Nanobody variants against the cyanophage baseplate Pam3 plug gp18 domain-containing protein

This site mixes nonpolar side chains on a helix and strands with a glycine-rich loop and charges of both signs. A binder has to cover the nonpolar surface without stranding polar groups that would otherwise bond to water. The target is the cyanophage baseplate Pam3 plug gp18 domain-containing protein from Enterobacterales, possibly a single domain of it. All structures and outcomes here are computed predictions, not measurements.

Target sequence: MIYEIPVSTEEIQEQSFSLFNMNLRFTLYFNTVSNGWQFDLLDTNIDQYIAQMYGLTVNSPALITKNLPFVIMMSDSSGFGLNSVRRIELGNRLKIYFVDKEVWREAIRETT

Starting nanobody: EVQLVESGGGTVQPGGSLRLSCEVSGTILTIPVAGWDRQAPGKQRELVATILNERLIIYADSVKGRFAISRDKDKNTVYLEMNNLKPEDTAVYYCDVRVRDRVTGSTPRSWGQGTQVTVSS

Folding the sequences together gives this model.
């Protein structure tokens, strides 16, 4: 499945939700030096961070190397795959999705 | 049963632009997966771009920032806008879809005959 996370333009924002049979806390930070978004992801059932200060880039699956049932994708709704340049783009041009890893693999034509 | 017709290919000089179209016909409820692949002579077929649920877009790294995929739901048409074309973009481009049929559910992925794109000086 593909889940869009409701986001805003605030420099720091946090949301808790249940997805993929996990209870998660997702915190987004805008880094004014890099003009990019970073996140922390906490597994609230065991009170352990899955990731901290992880950078988000359009078209790059975040946490792909972790043994998780999902990846996190930032997508550019303009259709050109343009990375973040300004904070105000999140929630407008830029969207964030939690994507089932099997759906991701099919989407990139990954086979044997 | 789904049928695909790709069009819009041609020959352009480096730096040029083209717009590919893929008209999808048949008994179609939705098109949850729509995209473009390409195959150059002597190379394996590769992903160019995919749009999932009309929202999440994924590109090959080599075309990111230069190509844009989009969809016209009313016409069941998938587009690929190609800008700043390079000789390495020369290939046959194939439309690649998966549809949801009202009666049978999701179909396997289908491809059309392809449209040739040639980038040369």
């Amino acid at each position: 499945m593909i889940y869009e996370i409701p986001v805003s333009t605030e420099e720091i924002q946090e949301q808790s939700f249940s997805l993929f049979n996990m209870n998660l806390r997702f915190t987004l930070y805008f880094n004014t030096v890099s003009n990019g978004w970073q996140f922390d992801l906490l597994d609230t059932n065991i009170d352990q961070y899955i990731a901290q200060m992880y950078g988000l880039t359009v078209n790059s699956p975040a946490l792909i190397t972790k043994n998780l049932p999902f990846v996190i994708m930032m997508s550019d709704s303009s259709g050109f795959g343009l990375n973040s340049v300004r904070r105000i783009e999140l929630g407008n041009r830029l969207k964030i999705y939690f994507v089932d890893k099997e759906v991701w693999r099919e989407a990139i034509r990954e086979t044997t | 049963e789904v049928q695909l017709v790709e069009s819009g290919g041609g020959t352009v000089q480096p730096g040029g632009s083209l717009r590919l179209s893929c008209e999808v016909s048949g008994t179609i409820l939705t098109i949850p997966v729509a995209g473009w692949d390409r195959q150059a002579p002597g190379k394996q077929r590769e992903l160019v771009a995919t749009i999932l649920n009309e929202r999440l877009i994924i590109y090959a790294d080599s075309v990111k920032g230069r190509f844009a995929i989009s969809r016209d739901k009313d016409k069941n048409t998938v587009y690929l806008e190609m800008n700043n074309l390079k000789p390495e973009d020369t290939a046959v481009y194939y439309c690649d879809v998966r549809v949801r049929d009202r009666v049978t559910g999701s179909t396997p992925r289908s491809w059309g005959q392809g449209t040739q794109v040639t980038v040369s000086s």

Numbering is sequential along each chain, not by an antibody scheme. Mutations are always in the binder, and target residues are marked as such. The baseline is the best design so far, initially the starting nanobody.

1. L29S/L52F/R55D. L29 in CDR1 has no stable partner. In CDR2, L52 rests against target I2 and A107, while R55 pairs with target E4 and lies against target Y97. Computed against the baseline, the variant is negative for binding. It cannot be placed reliably, so the cause is unresolved, though replacing a salt bridge with like charges may contribute.

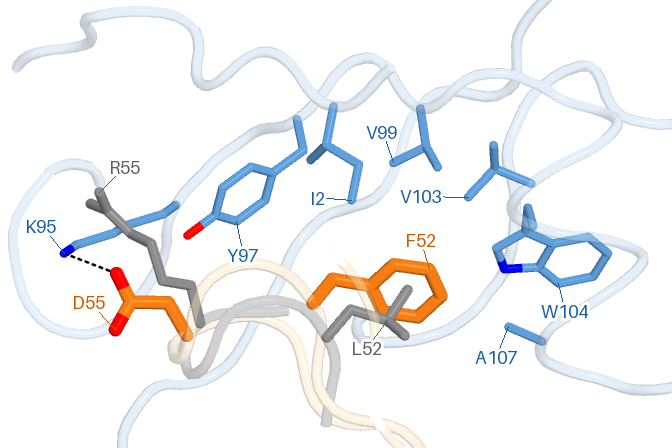
L52F and R55D near target I2, Y97 and A107, with old side chains gray, new ones orange and target residues blue. Here and below, any dashes link polar atoms that lie close in one sampled model; some don't hold up in repeat predictions, and the text doesn't count them.

2. L52F/D96P. L52 covers target I2 and A107, and D96 in CDR3 forms a salt bridge with target R109. Affinity is estimated to be far lower than the baseline's. No dependable pose emerges. Proline removes both a charge and a backbone NH, which could disturb the base of CDR3.

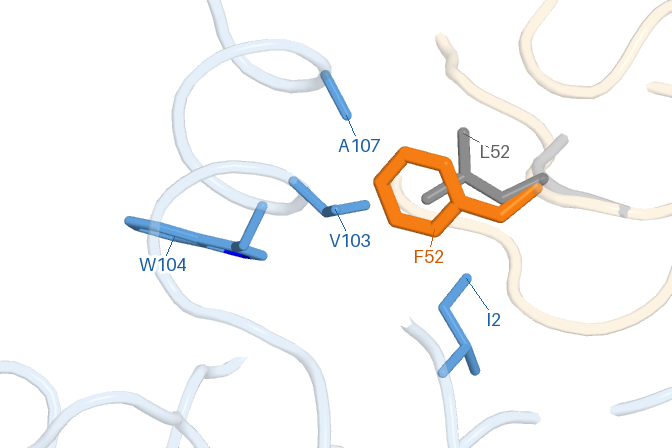
L52F beside target I2, V103, W104 and A107.

3. R98Y/R109S. In CDR3, R98 forms a salt bridge with target E106, and the binder's own R109 grazes target E106 and R109. Flagging this pair as probably far looser than the baseline in prediction. The binding geometry is uncertain. Removing both arginines near an acidic residue may be costly, but their effects cannot be separated.

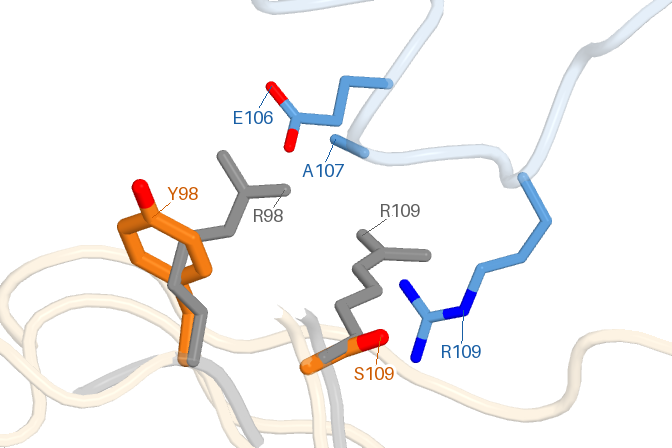
R98Y and R109S overlaid on the baseline pose, near target E106, A107 and R109.

4. L52F/I57L/I58F. All sit in CDR2: L52 meets target I2 and A107, the I57 backbone bonds to target S75, and I58 touches target I108. Predicted affinity annotation: no real departure from the baseline, which stays. F52 adds target W104, F58 adds target N59 and W104, and L57 keeps its bond while reaching target G79. R98 gains a bond to the target E106 backbone, but Y59 loses target F80. The rings apparently fit without net benefit, so F52 alone is unlikely to explain the earlier declines.

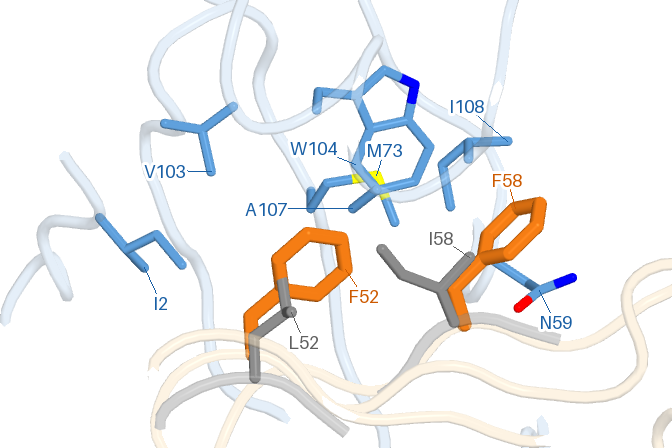
L52F and I58F among target I2, N59, W104, A107 and I108.

5. D96P/R98H/R109Y. D96 pairs with target R109, R98 pairs with target E106, and binder R109 brushes both. The computed effect relative to the baseline is strongly negative for binding. The model settles on no trustworthy arrangement. Removing the CDR3 salt bridges together, while introducing proline, is a plausible cause.

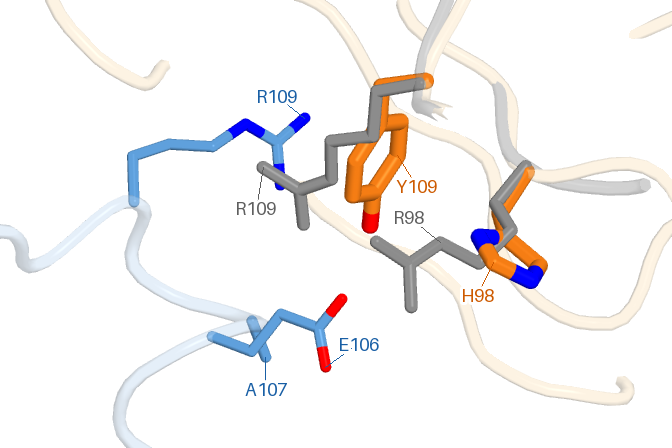
R98H and R109Y overlaid on the baseline pose, beside target E106, A107 and R109.

6. I28T/L52F/R55A. I28 in CDR1 makes no lasting contact, L52 touches target I2 and A107, and R55 engages target E4 and Y97. Estimated affinity falls far below that of the baseline. No reliable complex is available to inspect. Alanine may be too short to cover target Y97, though an indirect effect from CDR1 is also possible.

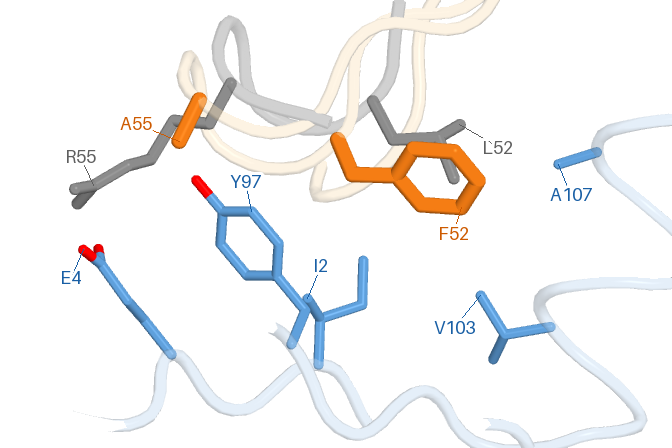
L52F and R55A near target I2, E4, Y97 and A107.

7. T50S/R55T/D96S. T50 in CDR2 lies against target A107, while R55 and D96 form salt bridges with target E4 and R109, respectively. Flagging this variant as probably looser than the baseline, as modelled. Its placement is doubtful. Small hydroxyl side chains cannot reproduce either ion pair, which may explain the decline.

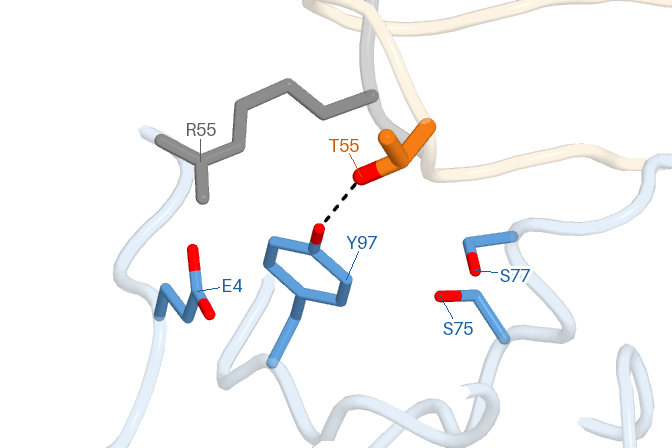
R55T near target E4, S75, S77 and Y97.

8. R55D/L56M/Y59I. R55 engages target E4 and Y97, and L56 sits on target M73 and Y97. Y59 lies along target G79, F80 and G81, bonding to the target G79 backbone and, through its own backbone, to target N59. Predicted affinity annotation: improvement, making this the new baseline.

D55 hydrogen-bonds to target Y97 despite the like charge of target E4 nearby, and M56 extends to target V99. I59 keeps target N59 and F80 but gives up the glycines. I57 now reaches target S77 and G79, and framework I69 forms a backbone bond with target G79, while K64 loses target V58 and N59. Flexible methionine may fit the strand surface better, and a smaller residue 59 may let the loop settle differently, but no mutation is isolated. The R55 salt bridge is evidently dispensable in this setting.

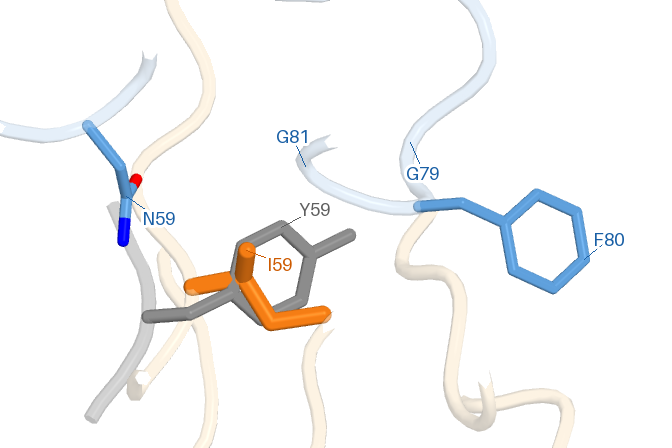
Y59I beside target N59, G79, F80 and G81.

9. N53F/I58V/R109T. N53 in CDR2 grazes target I2, I58 contacts target I108, and binder R109 now lies against target R109 despite their like charges. Computed against the new baseline, the set is strongly negative for binding. The pose is unresolved. Crowding at 53, reduced coverage at 58 or loss of the arginine could each contribute.

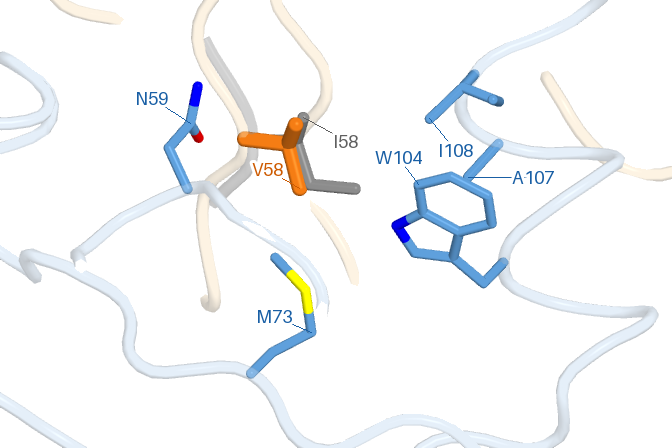
I58V overlaid on the baseline pose, near target M73, W104, A107 and I108.

10. T50V/I59T/R98Y. T50 touches target A107, I59 holds target N59 and F80, and R98 now only skims target E106. Affinity is estimated to be close to that of the baseline, which is retained. Y98 lies against target E106, T59 adds a bond to the target G79 backbone, and the D96 backbone bonds to target R109. However, V50 makes only glancing contact with target A107 and R109, and I69 loses its bond. Gains and losses may cancel.

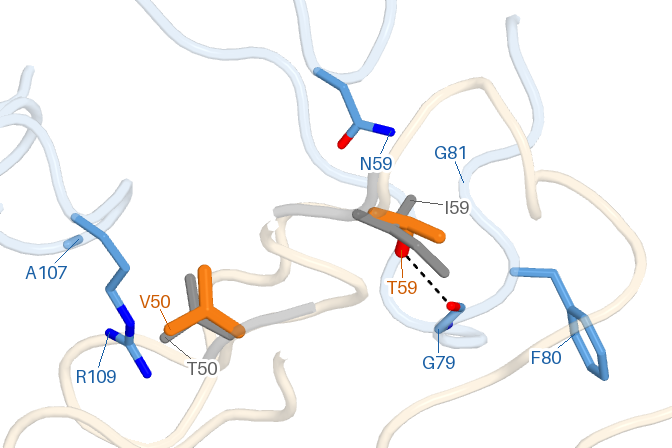
I59T and T50V near target N59, G79, F80, A107 and R109.

11. N53W/M56Y. N53 sits at the fringe of target I2, while M56 spans target M73, Y97 and V99. Flagging these mutations as probably much looser than the baseline in the model. No credible pose is found. Either rigid aromatic could be too bulky for this stretch of CDR2.

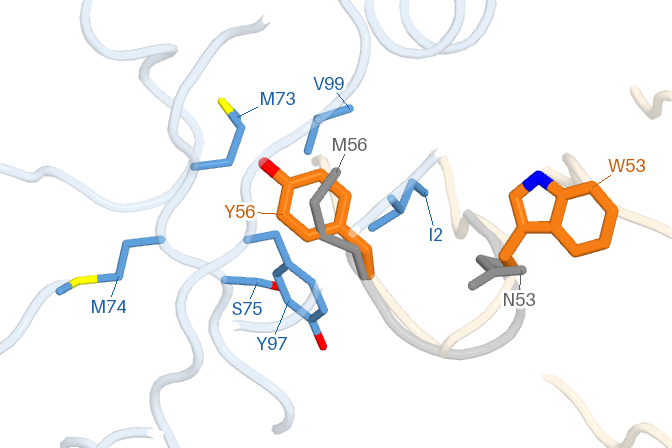
M56Y and N53W near target I2, M73, Y97 and V99.

12. I59W/D96R. I59 contacts target N59 and F80, and D96 pairs with target R109. Predicted affinity annotation: decline from the baseline. Neither new residue keeps a stable partner, and I57 loses target S77. Arginine at 96 probably repels the former partner, while tryptophan may be too large for the loop.

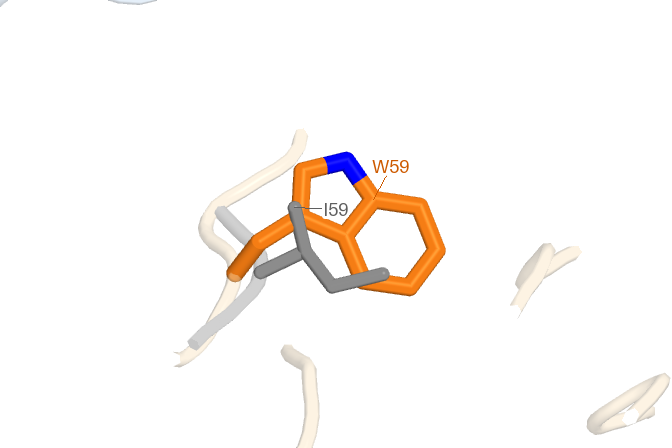
I59W with the baseline binder overlaid on the variant's pose and no target residue drawn.

13. D55R/M56E/R109S. D55 bonds to target Y97 near target E4, M56 covers target M73, Y97 and V99, and binder R109 touches target R109. The computed result is strongly negative for binding versus the baseline. The complex is poorly defined. Since R55 works in the starting design, likelier causes are a carboxylate on a nonpolar patch and the loss of binder R109.

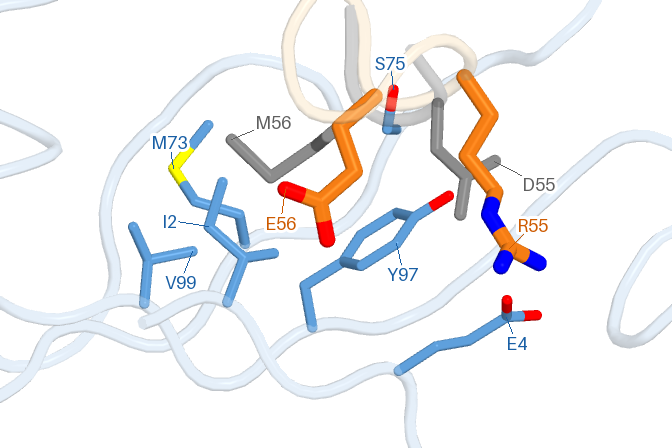
M56E and D55R overlaid on the baseline pose, near target E4, M73, Y97 and V99.

14. T50L/D55M/R98G. T50 meets target A107, D55 bonds to target Y97, and R98 has marginal contact with target E106. Estimated affinity is about equal to the baseline's, and the mutations are not kept. L50 retains target A107, and M55 lies against target Y97, bonding to it through the backbone. G98 has no steady partner, while binder R109 gains a bond to the target A107 backbone. Neither charge, at 55 or 98, appears essential here.

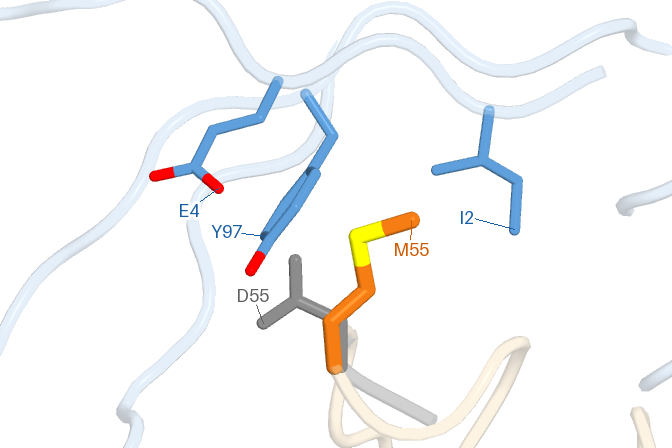
D55M near target I2, E4 and Y97.

15. L52W/M56N/R98N. L52 contacts target I2 and A107, M56 covers target M73, Y97 and V99, and R98 brushes target E106. Flagging this combination as probably far looser than the baseline, by prediction. Its orientation cannot be trusted. Because 98 has just tolerated glycine, suspicion falls on bulk at 52 or a short polar amide at 56.

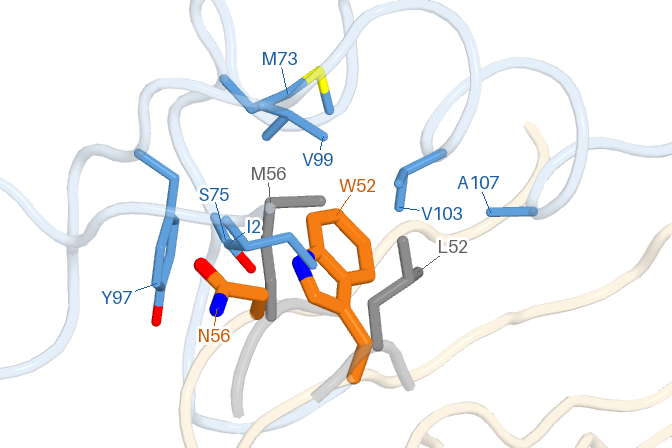
L52W and M56N overlaid on the baseline pose, near target I2, M73, Y97, V99 and A107.

16. N53S/R98Y. N53 and R98 make only slight contact with target I2 and E106, respectively. Predicted affinity annotation: large improvement, and this becomes the baseline. S53 has no steady partner, while Y98 lies against target E106. Elsewhere in CDR3, R100 reaches target V103 and S106 hydrogen-bonds to target E106, although I69 loses its bond. The ring may help seat CDR3 along the helix. R98Y brings no net gain in variants 3 and 10, however, so the benefit may depend on S53 or on keeping T50, I59 and binder R109.

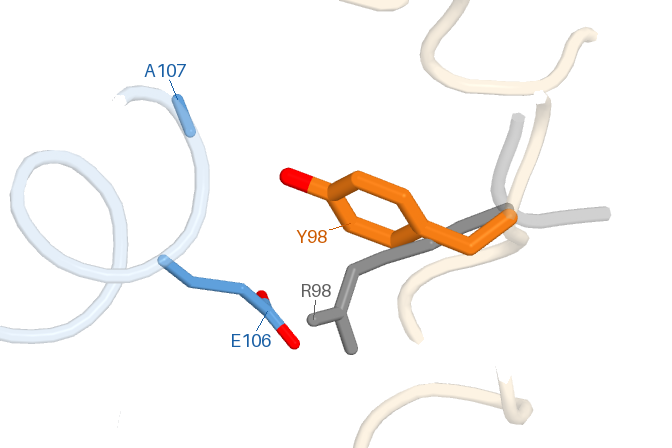
R98Y beside target E106 and A107.

17. L52F/M56L/R109E. L52 touches target I2 and A107, and M56 spans target M73, Y97 and V99. Binder R109 bonds to the target E106 backbone and lies against target R109. Computed against the baseline, the variant is strongly negative for binding. F52 adds target V103, but L56 loses target V99 and E109 has no stable contact. Y98 and S106 both lose target E106, and I59 loses target F80. A new negative charge near target E106 may dislodge CDR3, although the mutations are not separated.

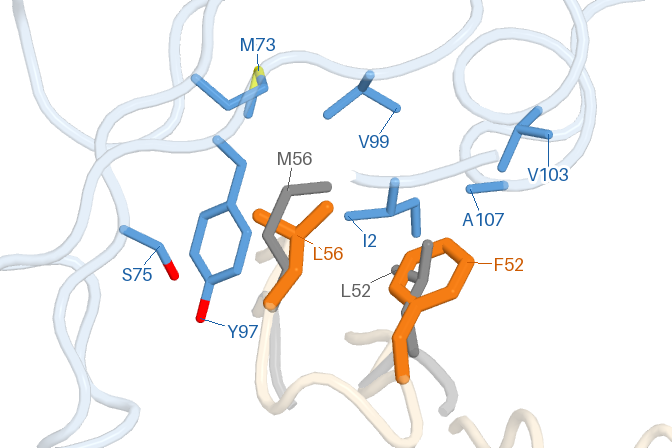
M56L and L52F among target I2, M73, Y97, V99, V103 and A107.

The best design is variant 16, carrying N53S/R55D/L56M/Y59I/R98Y. Its interface is confidently modelled, and it is predicted to bind far better than the start.

Final sequence: EVQLVESGGGTVQPGGSLRLSCEVSGTILTIPVAGWDRQAPGKQRELVATILSEDMIIIADSVKGRFAISRDKDKNTVYLEMNNLKPEDTAVYYCDVYVRDRVTGSTPRSWGQGTQVTVSS

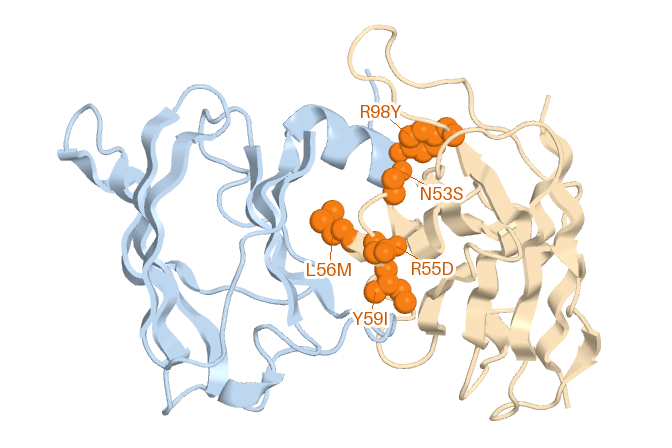
The final complex, with the target pale blue, the binder pale orange and side chains that differ from the start as orange spheres.

The predictions favor moderately sized nonpolar side chains in CDR2: L52 against target I2 and A107, M56 across target M73, Y97 and V99, and I58, with framework L47, against target I108. Backbone bonds from I57, I59 and G65 hold target S75, N59 and F80, respectively. Position 55 accepts varied chemistry, with arginine, aspartate and methionine all able to contact target Y97.

Around the helix, the predictions favor acidic D37 and D96 facing target R109, and Y98, S106 and binder R109 around target E106, with serine at 53. They disfavor replacing D96, M56 or binder R109, and placing large aromatics at 53 or tryptophan at 52 or 59. Every variant containing such a change declines, but each carries other mutations too, so these cautions remain inferences.